Side-chain swaps in a minibinder against a bacterial DUF1330 domain-containing protein

Target, the DUF1330 domain-containing protein: MSNAYVIGHITVKDADKWSQYREQVPATLEPWGAELLLRANLARVLDGTHAHTDTVVIRFPDLAAANGWHESAAYQALIPLRQSAADIDLLIFQE

Starting binder: ESELERFLREFSEAKSYKEKRSIINRLVTYLAEKEQDADEKDKKKFAEFFRELFQFAMNIDKFDEKEAEKIFRSIISKAEDLLKLSQ

Computed backbone of the complex, before any changes:
């Protein structure tokens, strides 16, 4: 089975709500075997265009786990907070 | 001691709001593991419960210790009922 990666490109709108979201998300990830690989700020656009300022990369053991996490009631319950906190492109990639 | 009884004991023994939030987040993980086995009709009940837990965790510092304990006891009782329905 191939690893899957959830990649989020994030523009924060409300720093306090974003901090609350970030504190709560890890509890929703754990049942799915997820591992945070990267949390970084955009330093420079080398070529092309990119609108967001922050990126996270989360590895899952497979595509089913990544989809299961996103569809879970635990994560879905955080989406209203996420939407009030930030604009995000949230993508799944598979190796 | 059951897992839910252990959460209640640890919450009662916790000395800081940070520790209490950590215990609430661990309860979220525990219930999220149970949700993986729940059928579709129970998913809405899990979702409402997770929203309550997240709101409680976000506002934990707005309650005194006695009030927070009372709320968490109520939460544990609801979790017991939720897990019975998801069997």
């Amino acid at each position: 089975m191939s690893n899957a990666y959830v990649i989020g490109h994030i523009t924060v709108k409300d720093a306090d709500k974003w901090s609350q979201y970030r504190e709560q998300v890890p509890a929703t990830l754990e049942p799915w075997g997820a591992e945070l690989l990267l949390r970084a700020n955009l330093a420079r656009v080398l070529d092309g265009t990119h609108a967001h300022t922050d990126t996270v990369v989360i590895r899952f053991p497979d595509l089913a786990a990544a989809n299961g996490w996103h569809e879970s009631a635990a994560y879905q319950a955080l989406i209203p907070l996420r939407q009030s906190a930030a604009d995000i492109d949230l993508l799944i990639f598979q190796e | 001691e059951s897992e839910l009884e252990r959460f209640l004991r640890e919450f009662s023994e916790a000395k800081s709001y940070k520790e209490k939030r950590s215990i609430i987040n661990r309860l979220v993980t525990y219930l999220a593991e149970k949700e993986q086995d729940a059928d579709e009709k129970d998913k809405k009940k899990f979702a409402e419960f997770f929203r309550e837990l997240f709101q409680f965790a976000m506002n934990i510092d707005k309650f005194d210790e006695k009030e927070a304990e009372k709320i968490f006891r109520s939460i544990i009782s609801k979790a017991e009922d939720l897990l019975k329905l998801s069997q």

All structures and binding effects described here were predicted by computation, and none was measured.

Mutant 1. As a result of R51Q, in the binder's third helix, predicted affinity was neither gained nor lost. Arginine rested against target A77, and glutamine did the same. An alanine side chain offers only a methyl group, so the positive charge probably added little there. The starting design stayed as the parent, the best so far and the base for the next swap.

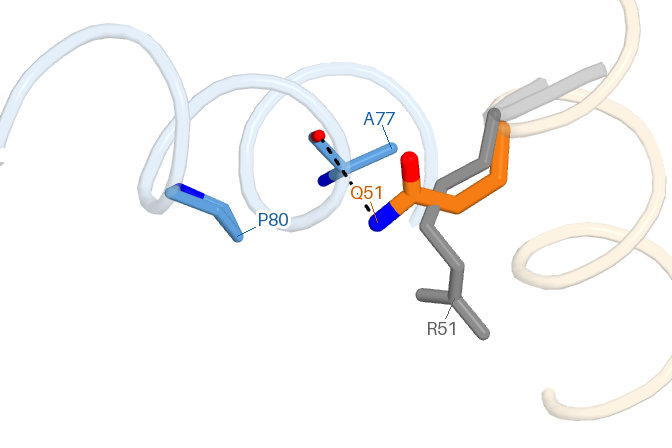
R51Q beside target A77 and P80, with the old side chain in gray, the new one in orange and target residues in blue. Each close-up shows one of several predicted models, with close polar atoms joined by dashes; the text counts only contacts that most of the models share.

Mutant 2. With F50Q, also in the third helix, the modelled complex seemed far more loosely bound. The phenyl ring had lain against target A73 and A74. Glutamine still reached both, and binder A47 came against A73, but a polar amide is likely a poor replacement for a broad, nonpolar ring over two methyl groups. F50 was kept.

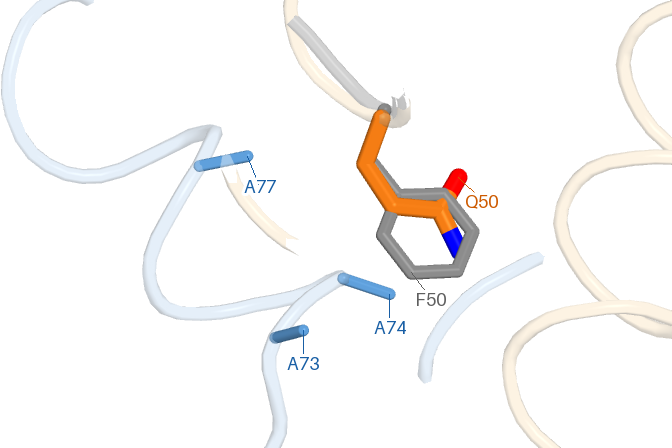
F50Q with target A73, A74 and A77.

Mutant 3. E33D, in the second helix, was worth a look because it impaired predicted binding. Glutamate leaned on target P31, whereas aspartate only grazed it. The charge was unchanged, which suggests that the extra methylene supplied useful reach to the proline ring. The swap was dropped.

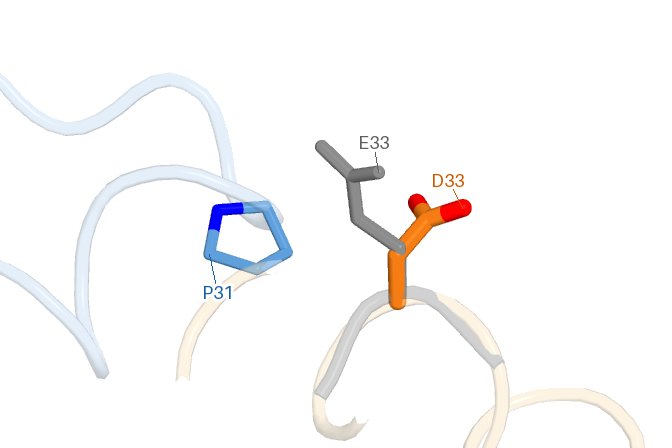
E33D next to target P31.

Mutant 4. As a result of A32S, in the second helix, predicted affinity was lost. Both alanine and serine made only glancing contact with target P31 and A74, but in the mutant, binder E35 came away from target S72. A hydroxyl may have been unwelcome between those nonpolar residues, and serine also favors a helix less than alanine does. A32 stayed.

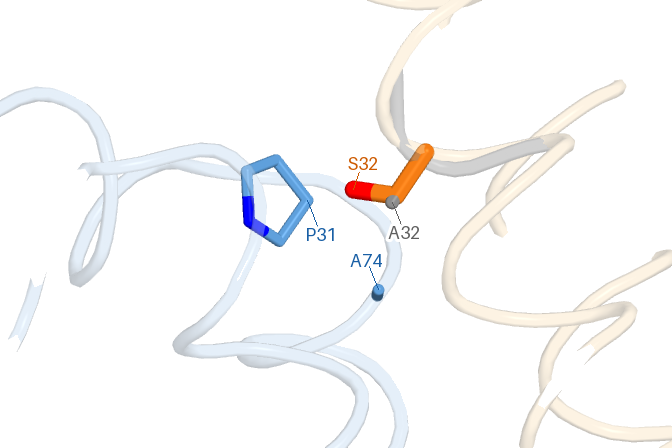
A32S with target P31 and A74.

Mutant 5. With F54S, in the third helix, the complex seemed much more loosely bound in the prediction. Phenylalanine had covered target Q24, A77 and L78. Serine gave up that packing and made a hydrogen bond to Q24. A polar group may have suited this partly nonpolar patch poorly, though the mutant could not separate that effect from the loss of the ring. The parent was unchanged.

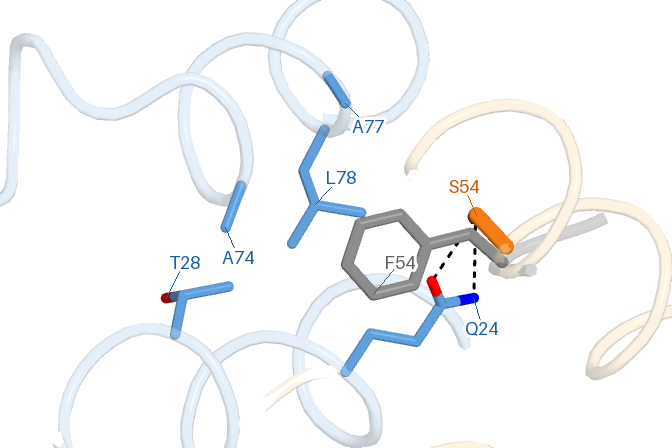
F54S among target Q24, T28, A74, A77 and L78.

Mutant 6. V28T, in the second helix, deserved a look because it weakened predicted binding. Valine and threonine both sat against target A27, so the contacts did not explain the loss. The two are similar in shape, and putting a hydroxyl in place of a methyl beside alanine was a plausible cost. Valine was retained.

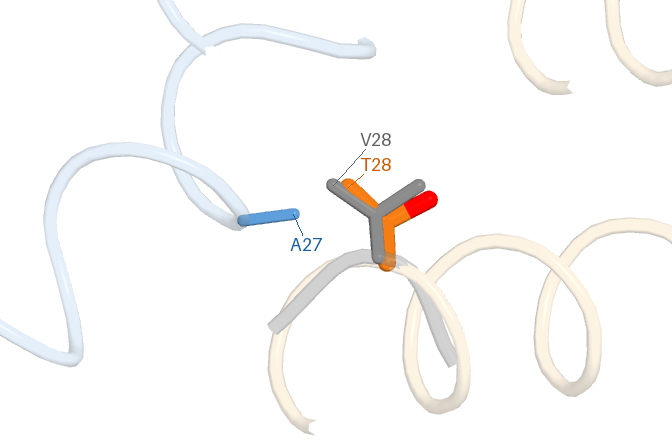
V28T beside target A27.

Mutant 7. As a result of A32I, a great deal of predicted affinity was lost. Alanine had just brushed target P31 and A74, while the isoleucine mutant could not be placed reliably on the target, leaving no new contacts to interpret. The light contact had perhaps marked a gap too tight for a bulky, branched side chain. The swap was discarded.

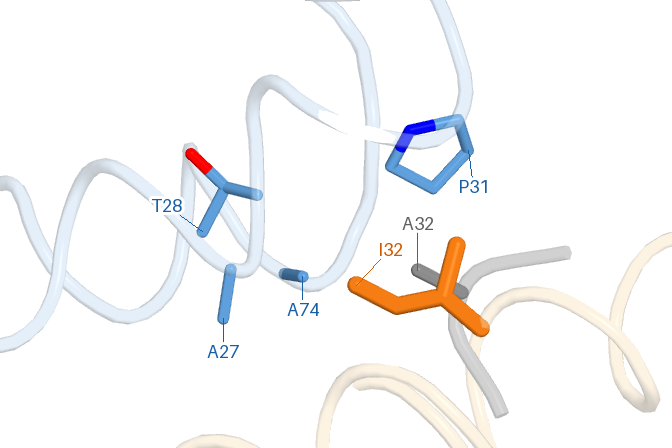
A32I with target A27, T28, P31 and A74.

Mutant 8. With K43Y, in the third helix, the modelled complex seemed more tightly bound. Lysine had scarcely reached target A73. Tyrosine lay against A73 and the loop residue S72, and it hydrogen-bonded to the backbone of target E71. It probably helped by offering both a flat surface for small residues and a hydroxyl for an exposed stretch of main chain. This mutant became the parent.

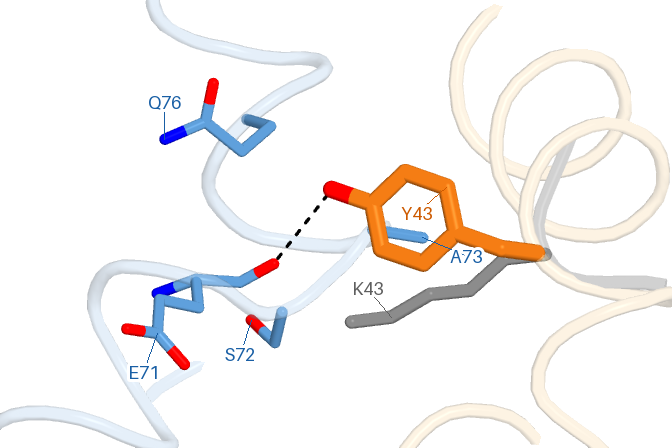
K43Y with target E71, S72, A73 and Q76.

Mutant 9. V28A was worth a look because it did not move predicted binding. Alanine kept only a faint contact with target A27, where valine had packed, and binder E35 gained a hydrogen bond to the backbone of target A74. Alongside V28T, this suggested that the position tolerated lost bulk better than added polarity, although the new bond may have offset a small loss. The parent kept V28.

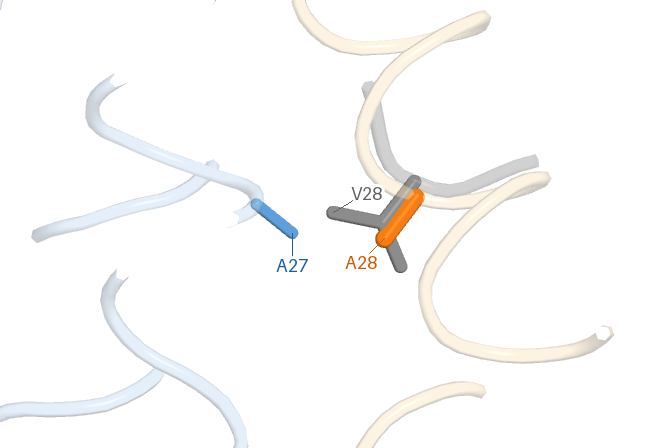
V28A next to target A27.

Mutant 10. As a result of A57Y, in the third helix, predicted affinity was gained. Alanine had hardly met target Q24, whereas tyrosine packed against E23 and Q24 and hydrogen-bonded to E23. Binder N25 also gained a hydrogen bond to the backbone of target E23 and a contact with A27. In exchange, binder R21 lost its salt bridge to E23, and the backbone of binder F54 lost a hydrogen bond to Q24. The ring's added coverage and the new bonds apparently outweighed those losses. The design carrying both K43Y and A57Y became the parent.

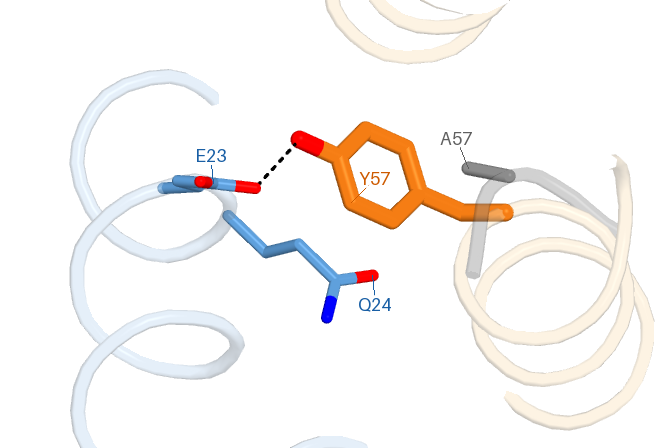
A57Y with target E23 and Q24.

Mutant 11. With V28T, now on the two-tyrosine parent, the complex was predicted to be far more loosely bound. Valine had rested on target A27, but the mutant gave no trustworthy binding arrangement. The direction matched the earlier threonine result and again pointed to a poorly tolerated hydroxyl. The contacts could not explain why the penalty was larger this time. V28 stayed.

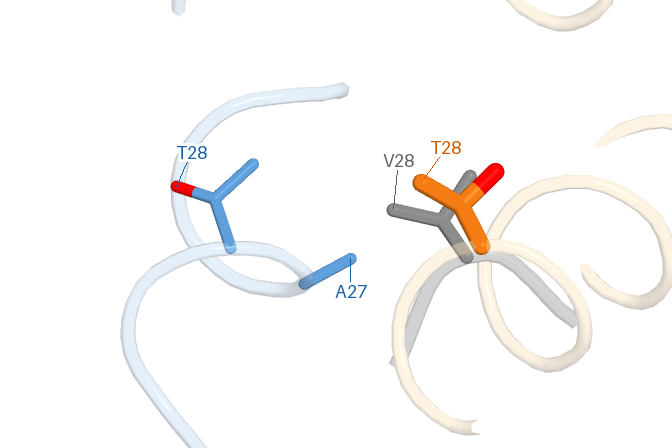
V28T laid onto the parent's pose, with target A27 and T28.

Mutant 12. Q36E, in the second helix, merited a look because it impaired predicted binding. Glutamine hydrogen-bonded to the backbone of target P31 and packed against P31 and W32. Glutamate kept only the W32 contact. A proline within a chain offers its carbonyl as an acceptor, and glutamine's amide can donate to it while a charged carboxylate cannot. That missing donor was the likely cause, and Q36 was kept.

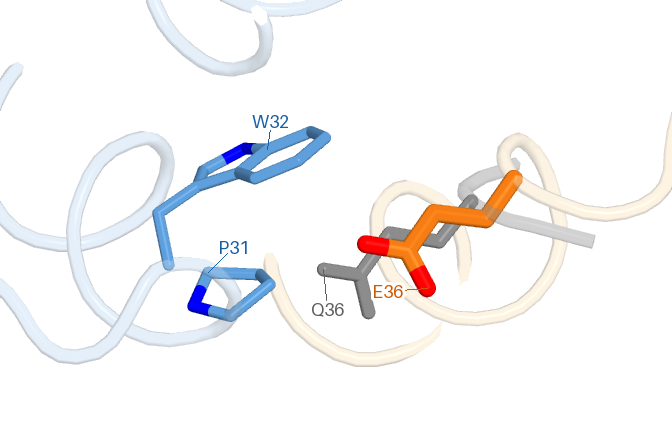
Q36E beside target P31 and W32.

Mutant 13. As a result of M58G, in the third helix, predicted affinity was essentially unchanged. Methionine had touched target Q20 and L81, while glycine merely skimmed Q20. Binder Y57 picked up packing against Q20, which may have compensated, or the methionine may have contributed little to begin with. The swap was not carried forward.

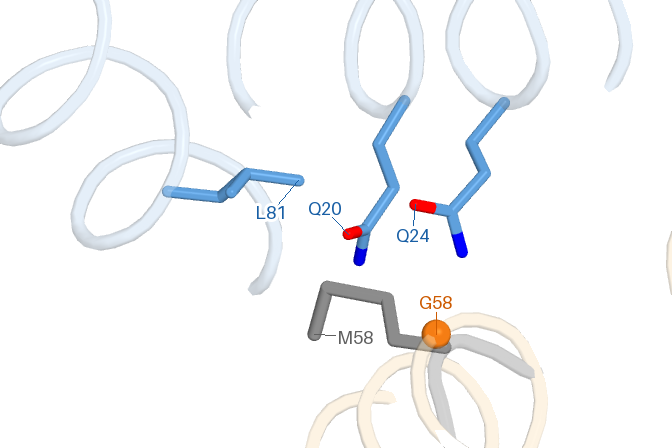
M58G with target Q20, Q24 and L81.

Mutant 14. With F54A, the modelled complex seemed about as tightly bound as the parent. The ring's packing against target Q24, A77 and L78 dwindled to light contact, and binder R51 settled against A77. Lost bulk alone therefore seemed an incomplete explanation for F54S. Serine's polarity or weaker helix preference might have mattered, but this parent also had two added tyrosines that could have made the ring dispensable. F54 remained.

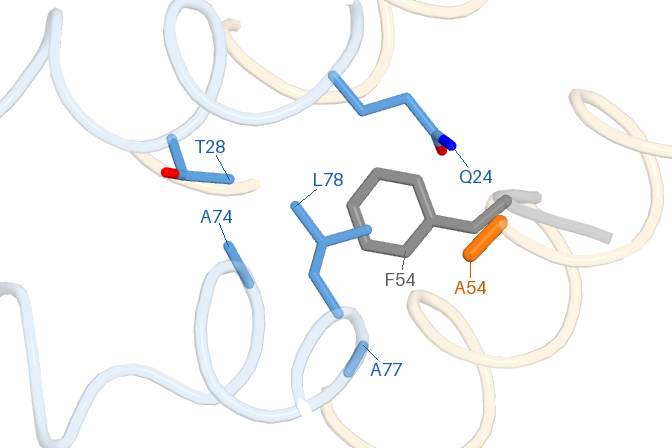
F54A among target Q24, T28, A74, A77 and L78.

Mutant 15. E35D, in the second helix, was worth a look because it reduced predicted binding. In this parent, glutamate packed against target S72 and A73 and hydrogen-bonded to the backbone of A73 and A74. Aspartate kept only a slight touch on A73. Backbone NH groups at the start of a helix are good partners for a carboxylate, and the shorter side chain apparently could not reach them. E35 was retained.

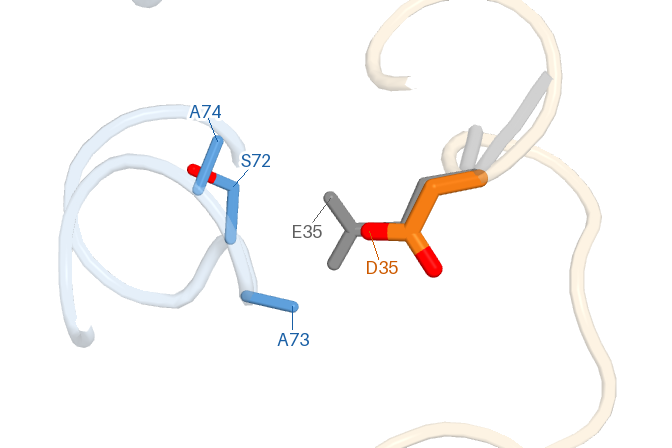
E35D with target S72, A73 and A74.

Mutant 16. As a result of A32N, predicted affinity fell sharply. Where alanine had only brushed target P31 and A74, asparagine pressed against both and hydrogen-bonded to the backbone of target T28. Binder R51 also gained contact with A77. However, binder E35 lost its packing on S72, and binder Q36 lost both its hydrogen bond and its packing with P31. As with serine and isoleucine, anything larger than alanine seemed to fit badly, here apparently at the neighbors' expense. A32 stayed.

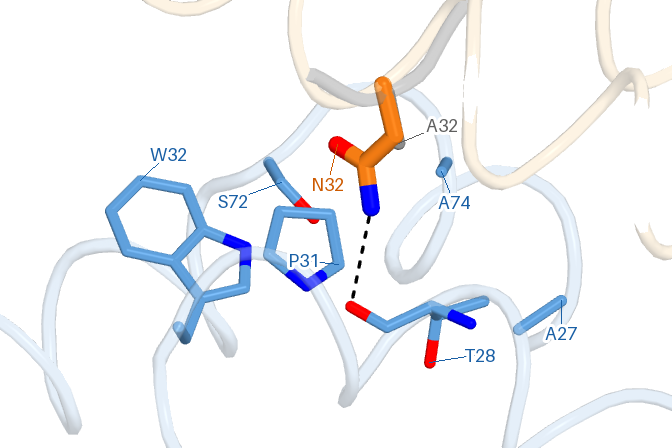
A32N with target A27, T28, P31, W32, S72 and A74.

Mutant 17. With E35A, the complex seemed much more loosely bound, and the prediction settled on no dependable pose. Alanine had neither the length that brought glutamate to target S72 and A73 nor a group to bond with the backbone of A73 and A74. Together with E35D, this suggested that the site needed both the carboxylate and its reach. The swap was dropped.

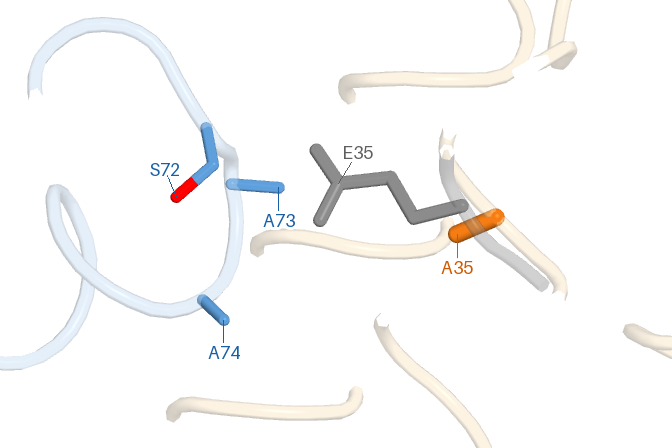
E35A laid onto the parent's pose, with target S72, A73 and A74.

Mutant 18. F50P deserved a look because it severely impaired predicted binding. Phenylalanine had covered target A73 and A74, and the mutant's position on the target was too uncertain to read. Proline removed the aromatic ring and, lacking a backbone NH, may also have distorted the binder's third helix. F50 was kept.

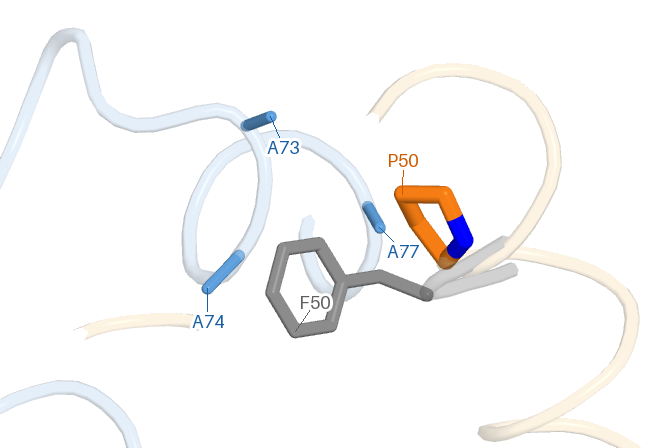
F50P laid onto the parent's pose, with target A73, A74 and A77.

Mutant 19. As a result of F50I, much predicted affinity was lost. Isoleucine packed against target A74 and A77 instead of A73 and A74. Binder A47 and R51 gained contacts with A73 and A77 respectively, while binder Q36 lost its packing on P31. Since glutamine, proline and isoleucine all fared badly, the ring's flat shape probably mattered as well as its hydrophobicity. The parent stood.

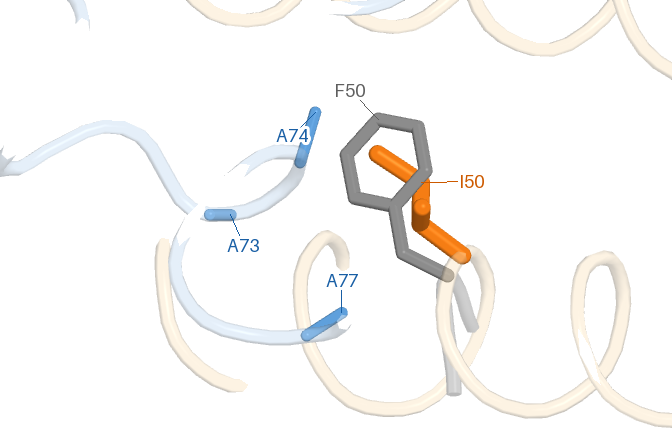
F50I with target A73, A74 and A77.

The best design overall was mutant 10, carrying K43Y and A57Y. It had a confidently modelled interface and was predicted to bind far better than the starting design.

Final binder: ESELERFLREFSEAKSYKEKRSIINRLVTYLAEKEQDADEKDYKKFAEFFRELFQFYMNIDKFDEKEAEKIFRSIISKAEDLLKLSQ

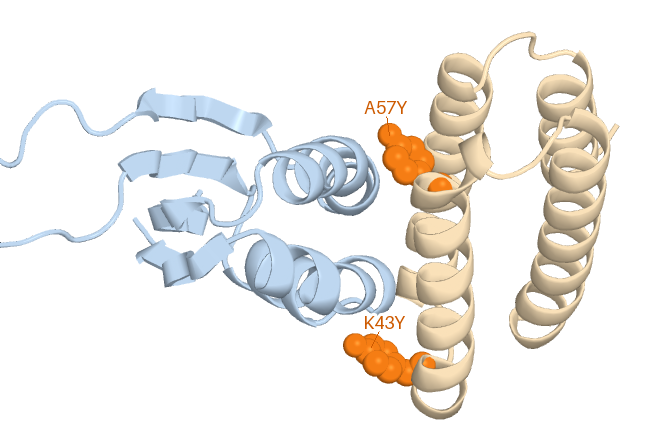
The final complex, with the target in pale blue, the binder in pale orange and the side chains that differ from the start as orange spheres.

Against this target, the predictions favored aromatic rings on the binder's third helix: F50 over target A73 and A74, Y43 along target E71 to A73, and Y57 against target E23 and Q24, with each tyrosine also making a hydrogen bond. On the second helix, they favored long side chains that reached the target: E35 accepting hydrogen bonds from the A73 and A74 backbone, Q36 donating one to the P31 backbone, and E33 resting on the P31 ring. Binder position 32 did best as alanine, and position 28 as valine or alanine. Binder N25 and T29 also bonded to the target's backbone but were never swapped.

Binder R51 tolerated glutamine, and with both tyrosines present, F54 tolerated alanine and M58 tolerated glycine. The predictions argued against enlarging position 32, putting threonine at 28 or serine at 54, shortening either glutamate, removing the donor at 36, or giving up the ring at 50.